# Substitutions in a minibinder directed at a clostridial Spo0A homolog

The target is a homolog of stage 0 sporulation protein A (Spo0A) from Clostridia, and the sequence used may represent only one domain of it.

Target sequence: MTEMAAQTVRILAIDDNPDILYTLEQICRFQGWIPLMANGYDAAMDVIRSQIPDLVLVDYHMPGRDGISTVSELRKILPDVPIVVLTIEESDRVVQRFTEAGADDYALKPIKAIDLISRIKVHLQLAAKRLPDRTPGKDDRAVRSEAAGEGQNDNGEKISRQDVFHEKGISEVTLTKIEKALKGEAAFRDIDEIETATTIKKKTLYRYLQFLLKEGRIEQDYSYGEMGRPRTLYRWKNEH

Its site combines a helical face, where hydrophobic side chains lie among polar and charged ones, with neighboring loops. The starting design, a 74-residue minibinder, meets this surface with two helices.

Starting sequence: HSSRRSRRSMSEIEREMEELEQLFLKVPNRMFDMYLEEDGGPEGEEERAELKREQKELVEMLEEFREELEELQQ

Here is the predicted structure of the unmutated complex.
Amino acid sequence: MTEMAAQTVRILAIDDNPDILYTLEQICRFQGWIPLMANGYDAAMDVIRSQIPDLVLVDYHMPGRDGISTVSELRKILPDVPIVVLTIEESDRVVQRFTEAGADDYALKPIKAIDLISRIKVHLQLAAKRLPDRTPGKDDRAVRSEAAGEGQNDNGEKISRQDVFHEKGISEVTLTKIEKALKGEAAFRDIDEIETATTIKKKTLYRYLQFLLKEGRIEQDYSYGEMGRPRTLYRWKNEH
Amino acid sequence: HSSRRSRRSMSEIEREMEELEQLFLKVPNRMFDMYLEEDGGPEGEEERAELKREQKELVEMLEEFREELEELQQ
Repeated sequence: MTEMAAQTVRILAIDDNPDILYTLEQICRFQGWIPLMANGYDAAMDVIRSQIPDLVLVDYHMPGRDGISTVSELRKILPDVPIVVLTIEESDRVVQRFTEAGADDYALKPIKAIDLISRIKVHLQLAAKRLPDRTPGKDDRAVRSEAAGEGQNDNGEKISRQDVFHEKGISEVTLTKIEKALKGEAAFRDIDEIETATTIKKKTLYRYLQFLLKEGRIEQDYSYGEMGRPRTLYRWKNEH
Repeated sequence: HSSRRSRRSMSEIEREMEELEQLFLKVPNRMFDMYLEEDGGPEGEEERAELKREQKELVEMLEEFREELEELQQ
């Protein structure tokens, strides 16, 4: 294709679990992306020899090769393609090693589909901005609106607030503290800024922010960090 | 194609797609959660098979709605 029109996005997913690959395949189809599925590093190389993906998802714990090595080898072949790692590990040291190997982002397991989709969209948008004829404004709206979700989705719920909190391990006190901090600031903020404002640890904040996103009470966006790394941003959603 | 009951507007199709999107997002999450759980034996295998079938069905319905929207926009 002579470039002119936006090409259908190709996502390469590398994971040795066939149920996970199938699920990632359905997520791609759900989004209108072309899924390229590989059950290991060698299969991924076979795919790349015939097609250059627009983004790669790499599972950290594949047998026979650690995730850091896999990212390093992929980066050598795909210098400009975003690489997102799927991992249980969130320590600063592990994240730094992925970044040094060439990963652009990571998604924590257990994977939440909406979070994964949002991260993929952000990196596709960032890659498009580096092209001569990119149109960044259009992708921005799709990533934020679709990812955050409206509040219309699951609103038949008159379960008491306490019952929902107990079922999901949500403390009302902690939730109220986070809500007040988010309502007190109109600007989008990343999780580090929210941690500073609330003195609540990032692991706890992430769980509450995901809960608030699912409830449609906050919205998320993405931006470049100080070092060019994309960051998830959060803001209280105004009610109309 | 006479199986069509009444012509749907773009807003009706979009509303139905939003509902399907909400349902779809819950199914992959359950599959991802089960990956971190221990193998559930025959019951676990059956649940995973059902989740895969449900994902396929929801995606196929969304693809049909997407095609319908494209036809209306022409």

All structures and binding outcomes described here come from computation, and none has been measured.

Initially, the binder's first helix lays Phe24, Pro28 and Phe32 along target Thr23 and Ile27 and reaches the target loop around Lys112. Its second helix forms salt bridges with target Asp19 and Arg29. Each mutant is compared with its parent, the best design so far.

## 1. L36S

Once L36S is made, the predicted interaction with the target stays about as in the parent. Leu36, on the binder's first helix, touches target Lys109 and Pro110. The smaller, polar serine keeps only Pro110, and binder Tyr35 also loses Lys109 as the pose shifts. Packing against that lysine thus appears dispensable. The parent is retained.

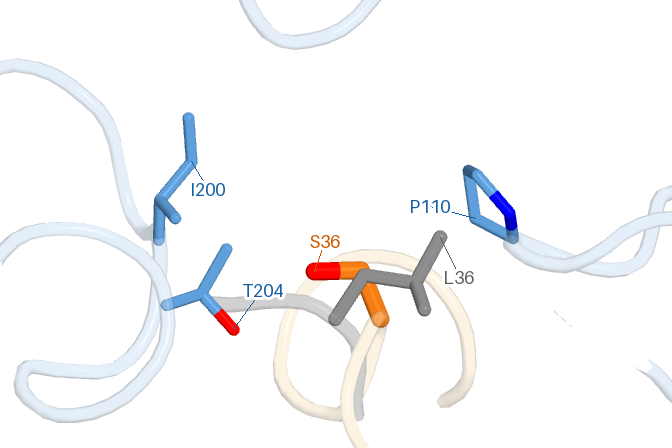
L36S, with the old side chain in gray, the new one in orange, and target Pro110, Ile200 and Thr204 in blue. Only one of the repeated predictions is pictured each time, with dashes for its possible hydrogen bonds; the discussion ignores those that don't recur across predictions.

## 2. P28H and R66L

P28H with R66L is predicted to be highly unfavorable for binding. Binder Pro28 fits against target Thr23, Ile27 and Ala113, while Arg66, on the binder's second helix, hydrogen-bonds to the backbone of target Phe30. Histidine may crowd the first location, and a leucine side chain cannot form the hydrogen bond. The mutant yields no reliable pose, so the cause remains open, and neither substitution is kept.

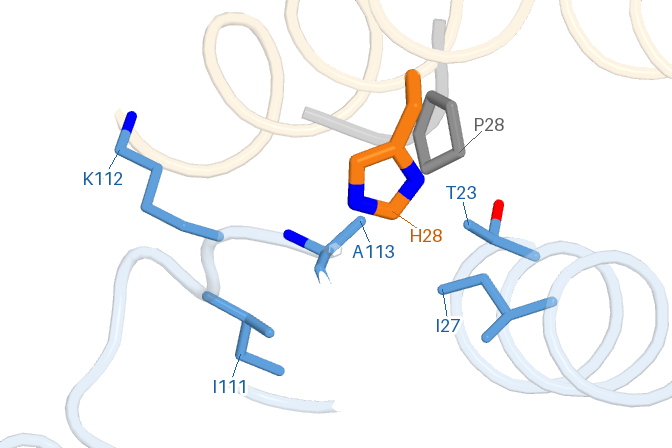
P28H overlaid on the parent's pose, beside target Thr23, Ile27 and Ala113.

## 3. P28R and R48L

Upon P28R and R48L, the complex is expected to form far less readily. Arginine replaces the binder's compact proline with a long, positive side chain near target Lys112, and leucine removes the second-helix salt bridge from binder Arg48 to target Asp19. Crowding, repulsion or the missing charge pair could each contribute, but no dependable structure distinguishes them. The parent stands.

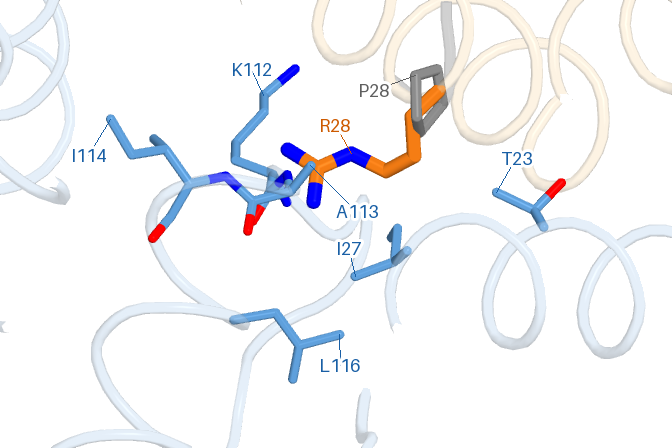
P28R superimposed on the parent's pose, near target Thr23, Ile27, Lys112 and Ala113.

## 4. F32L and Y35D

Once F32L and Y35D are made, the modelled interaction is severely undermined. Binder Phe32 occupies a largely hydrophobic patch formed by target Ile20, Thr23, Leu24, Ile27 and Ile111. One turn along, binder Tyr35 contacts target Asn17, Ile20, His61 and Lys109, hydrogen-bonding to the histidine. Removing both rings plausibly sacrifices packing, although the mutant cannot be placed with confidence and the two effects are inseparable. Both substitutions are discarded.

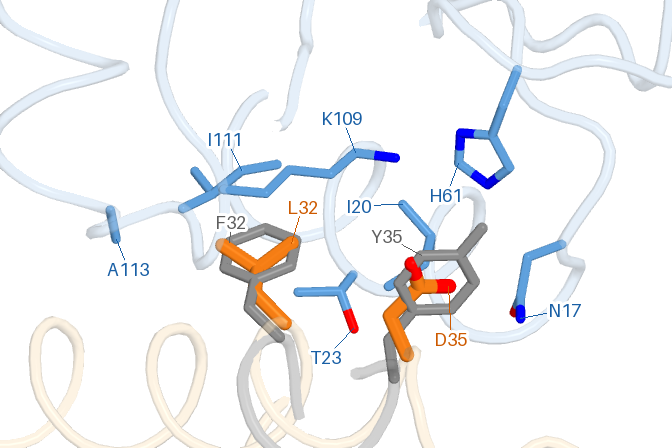
F32L and Y35D overlaid on the parent's pose, with target Asn17, Ile20, His61 and Ile111.

## 5. Q22E and F32M

The computed effect of Q22E with F32M on binding is strongly unfavorable. Binder position 22, on the first helix, has no persistent target contact before or after. At position 32, methionine retains only target Ile111 from the patch that phenylalanine covers. The pose shifts, bringing binder Leu25 against target Ile114 and separating binder Val59 from target Phe30. A flexible chain may be a poor replacement for the broad ring. The parent is unchanged.

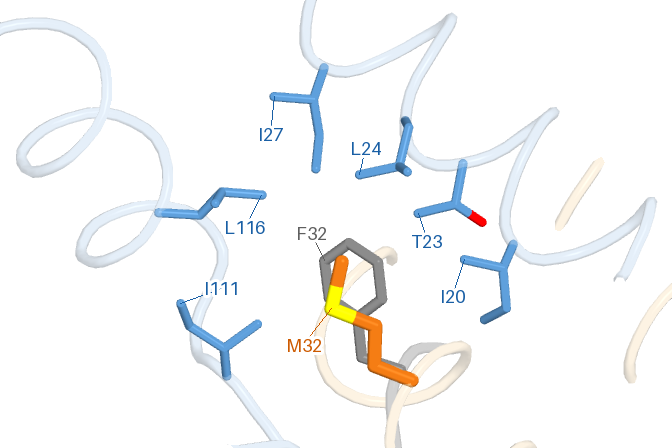
F32M among target Ile20, Thr23, Leu24, Ile27 and Ile111.

## 6. Q22E

Upon Q22E alone, the complex is predicted to form about as readily as before. Neither glutamine nor glutamate engages the target steadily, although the pose moves. The substitution is not adopted, but its neutrality points to F32M as the likely source of the preceding loss.

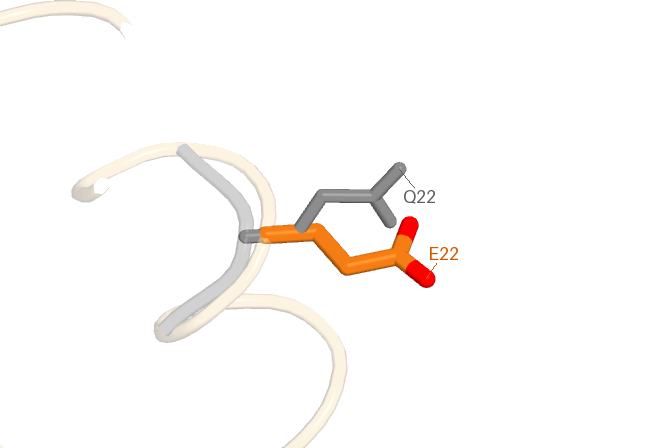
Q22E, with no target residue near enough to be drawn.

## 7. Y35W

Once Y35W is made, the modelled interaction is roughly preserved. Tryptophan keeps target Ile20 and Lys109, gives up Asn17 and His61, and reaches Asp59. In the shifted pose, the backbone hydrogen bond between binder Lys52 and target Tyr22 also disappears. Another aromatic ring seems able to serve here without the hydrogen bond to target His61, but it offers no clear advantage, and tyrosine stays.

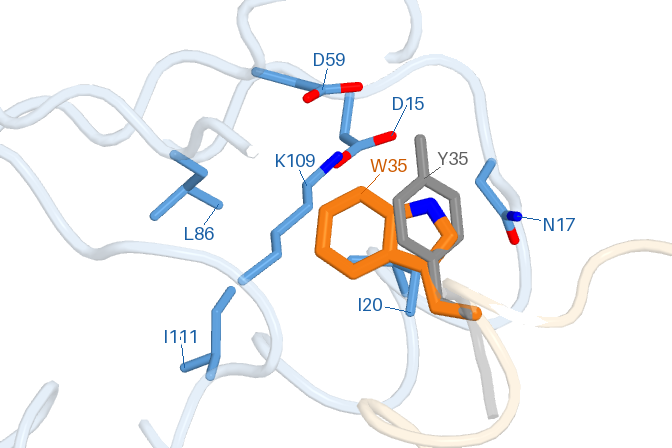
Y35W beside target Asn17, Ile20, Asp59 and Lys109.

## 8. E38G

For predicted binding to the target, E38G is favorable. Position 38 lies in a binder loop and makes no lasting target contact as either residue, so its contacts do not explain the gain. The pose shifts, perhaps because glycine permits backbone angles that let the helices settle differently. This mutant becomes the parent.

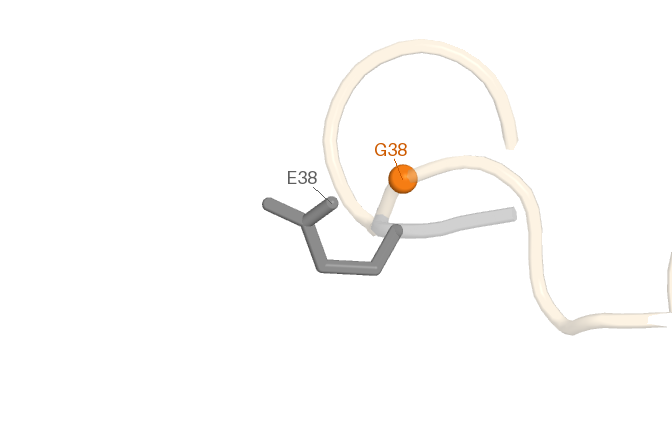
E38G, with no target residue within drawing distance.

## 9. L25V and N29W

Upon L25V and N29W, the complex is expected to form much less readily than with the new parent. On the binder's first helix, Leu25 only grazes target Ala113, Ile114 and Ile117, whereas Asn29 rests against target Lys112 and hydrogen-bonds to the Ala113 backbone. Bulky tryptophan may disrupt that polar fit, and valine generally suits helices less well than leucine. No trustworthy pose is available to test either idea, and both substitutions are dropped.

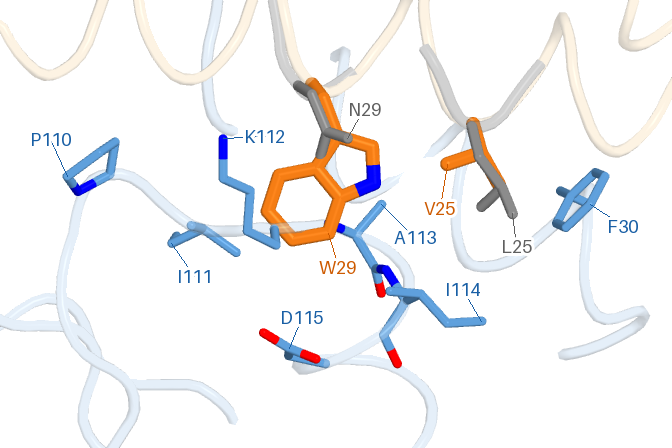
L25V and N29W superimposed on the parent's pose, near target Lys112, Ala113 and Ile114.

## 10. F24L and L58I

Once F24L and L58I are made, the predicted interaction is greatly weakened. Binder Phe24 lies across target Gln26, Ile27 and Phe30, while Leu58, on the binder's second helix, has no consistent target partner. Lost aromatic packing is the more direct explanation, but isoleucine could also disturb the binder's fold, and the mutant's placement is uncertain. The parent is kept.

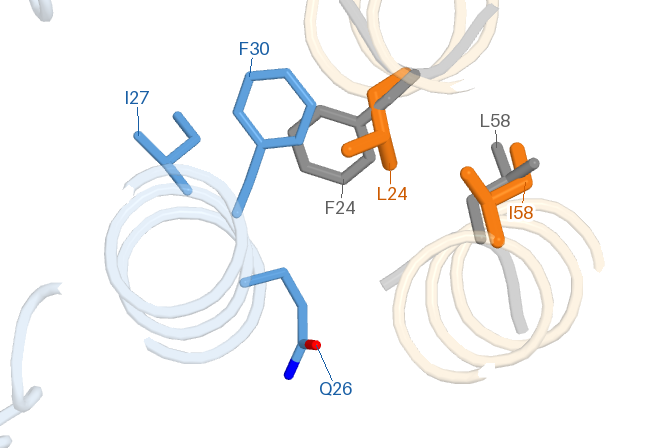
F24L and L58I overlaid on the parent's pose, with target Gln26, Ile27 and Phe30.

## 11. F32Y and R66F

F32Y with R66F is computed to be very unfavorable for binding. Tyrosine would bring a hydroxyl into the hydrophobic patch around target Leu24 and Ile111. Phenylalanine cannot reproduce the hydrogen bonds that binder Arg66 makes, in this parent, to the backbone of target Arg29 and Phe30. Either change could be costly, and no well-defined complex emerges. Neither is carried forward.

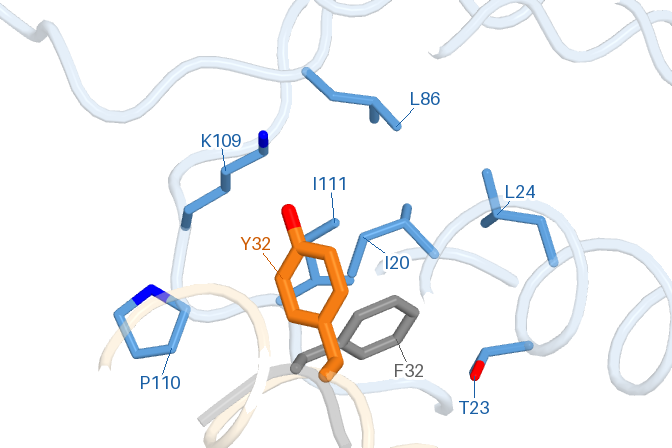
F32Y placed on the parent's pose, among target Ile20, Thr23, Leu24 and Ile111.

## 12. F32A and Q55A

Upon F32A and Q55A, the modelled complex forms far less readily. Alanine is probably too short to cover the patch beneath binder Phe32. On the binder's second helix, it also removes the Gln55 side chain, which touches target Thr23 and Gln26 and hydrogen-bonds to the threonine. The pose is unresolved and the loss cannot be apportioned, so the parent remains.

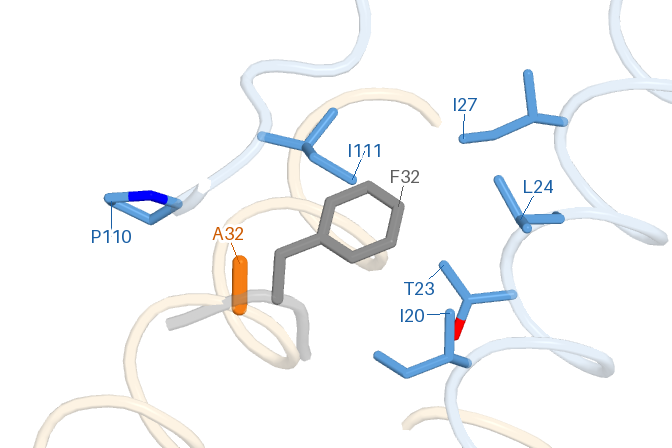
F32A overlaid on the parent's pose, facing target Ile20, Leu24, Ile27 and Ile111.

## 13. R48F and R66K

Once R48F and R66K are made, the interaction is predicted to deteriorate sharply. Phenylalanine cannot maintain the salt bridge from binder Arg48 to target Asp19. Lysine preserves the charge of binder Arg66 but lacks its branched guanidinium group, which may help it span the backbone of target Arg29 and Phe30. Without a credible pose, both explanations are tentative. The pair is set aside.

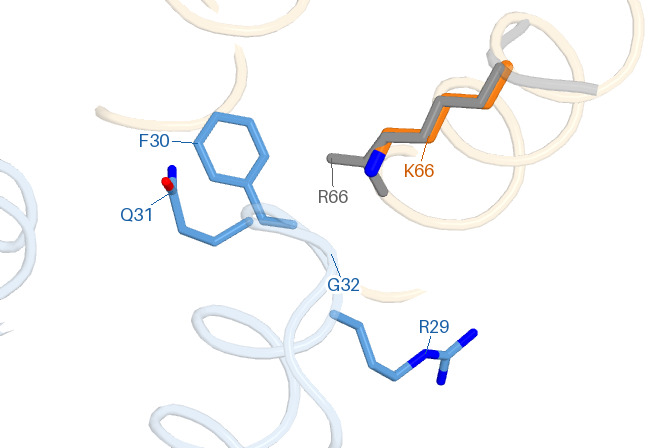
R66K superimposed on the parent's pose, beside target Arg29, Phe30, Gln31 and Gly32.

## 14. L36M

L36M has essentially no effect on predicted binding. Methionine maintains leucine's contacts with target Lys109 and Pro110 and extends to Ile88, while the backbone hydrogen bond between binder Lys52 and target Tyr22 is lost. These changes may offset each other, or both may be minor. The parent is not replaced.

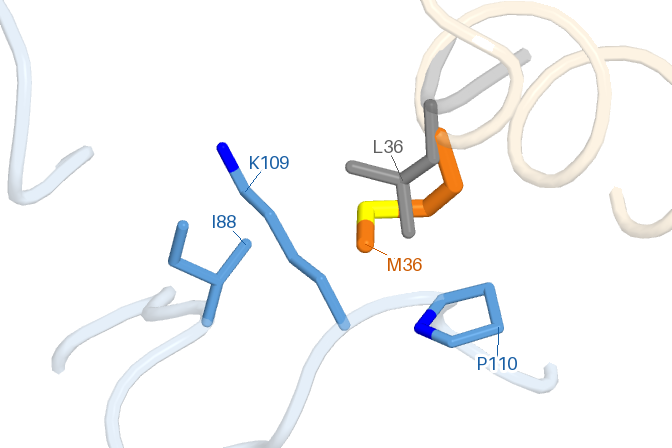
L36M beside target Ile88, Lys109 and Pro110.

## 15. P28D and L36M

Upon P28D and L36M, the complex is predicted to form more readily. The binder adopts a different pose. Whereas its Pro28 rests on target Thr23 and Ile27 in the parent, Asp28 contacts target Ala113 and hydrogen-bonds to its backbone. Binder Met36 touches only target Pro110.

Because L36M alone is neutral, the gain probably depends on P28D, possibly in concert with methionine. A short carboxylate is well suited to accepting a backbone hydrogen bond and may benefit from nearby target Lys112, a combination that histidine and arginine lack. Both substitutions are kept.

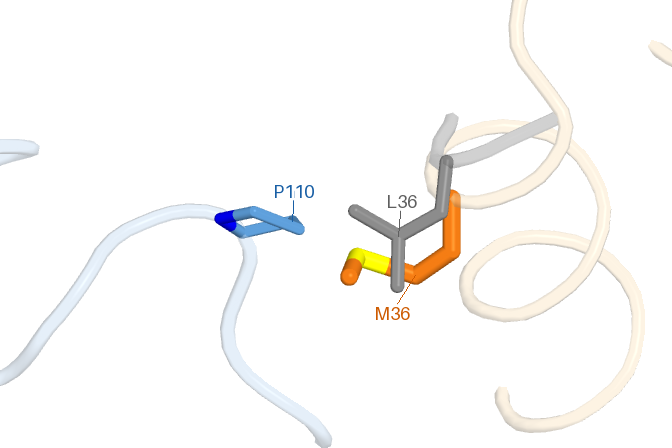
L36M next to target Pro110.

## The resulting design and the target's preferences

The best design overall is mutant 15, which carries P28D, L36M and E38G and is predicted to bind better than the starting design.

Final sequence: HSSRRSRRSMSEIEREMEELEQLFLKVDNRMFDMYMEGDGGPEGEEERAELKREQKELVEMLEEFREELEELQQ

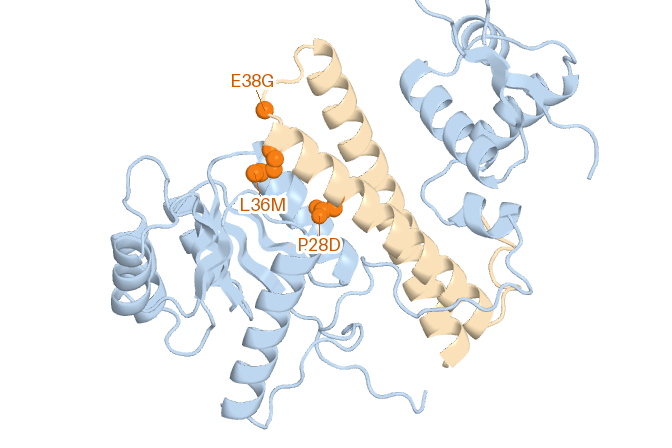
The final complex, with the target in pale blue, the binder in pale orange, and the side chains that differ from the start as orange spheres.

Its interface is modelled with confidence. Target Phe30 is surrounded by binder Glu21, Phe24, Leu25, Val59 and Leu62. Binder Phe32 now lies against target Pro110, Ile111 and Lys112, and the initial contacts of binder Asn29, Met31, Asp33 and Arg48 are absent.

The predictions favor a binder that covers target Phe30 and the Pro110 loop with hydrophobic side chains. Phenylalanine is preferred at binder position 32 and, less certainly, at 24. Aspartate at 28, tested alongside Met36, and glycine at loop position 38 are favored. In earlier poses, position 35 accepts tyrosine or tryptophan, and 36 tolerates leucine, methionine or serine. The second helix supplies polar partners: binder Lys52 for target Asp19, binder Gln55 for target Gln26, binder Glu63 for target Arg29, and binder Arg66 for the target backbone at Arg29 and Phe30.

The predictions argue most clearly against replacing binder Phe32. They also caution against bulky residues at 28 or 29 and against removing Phe24, Arg48, Gln55 or Arg66, although those warnings rest entirely on paired substitutions made before the final change of pose.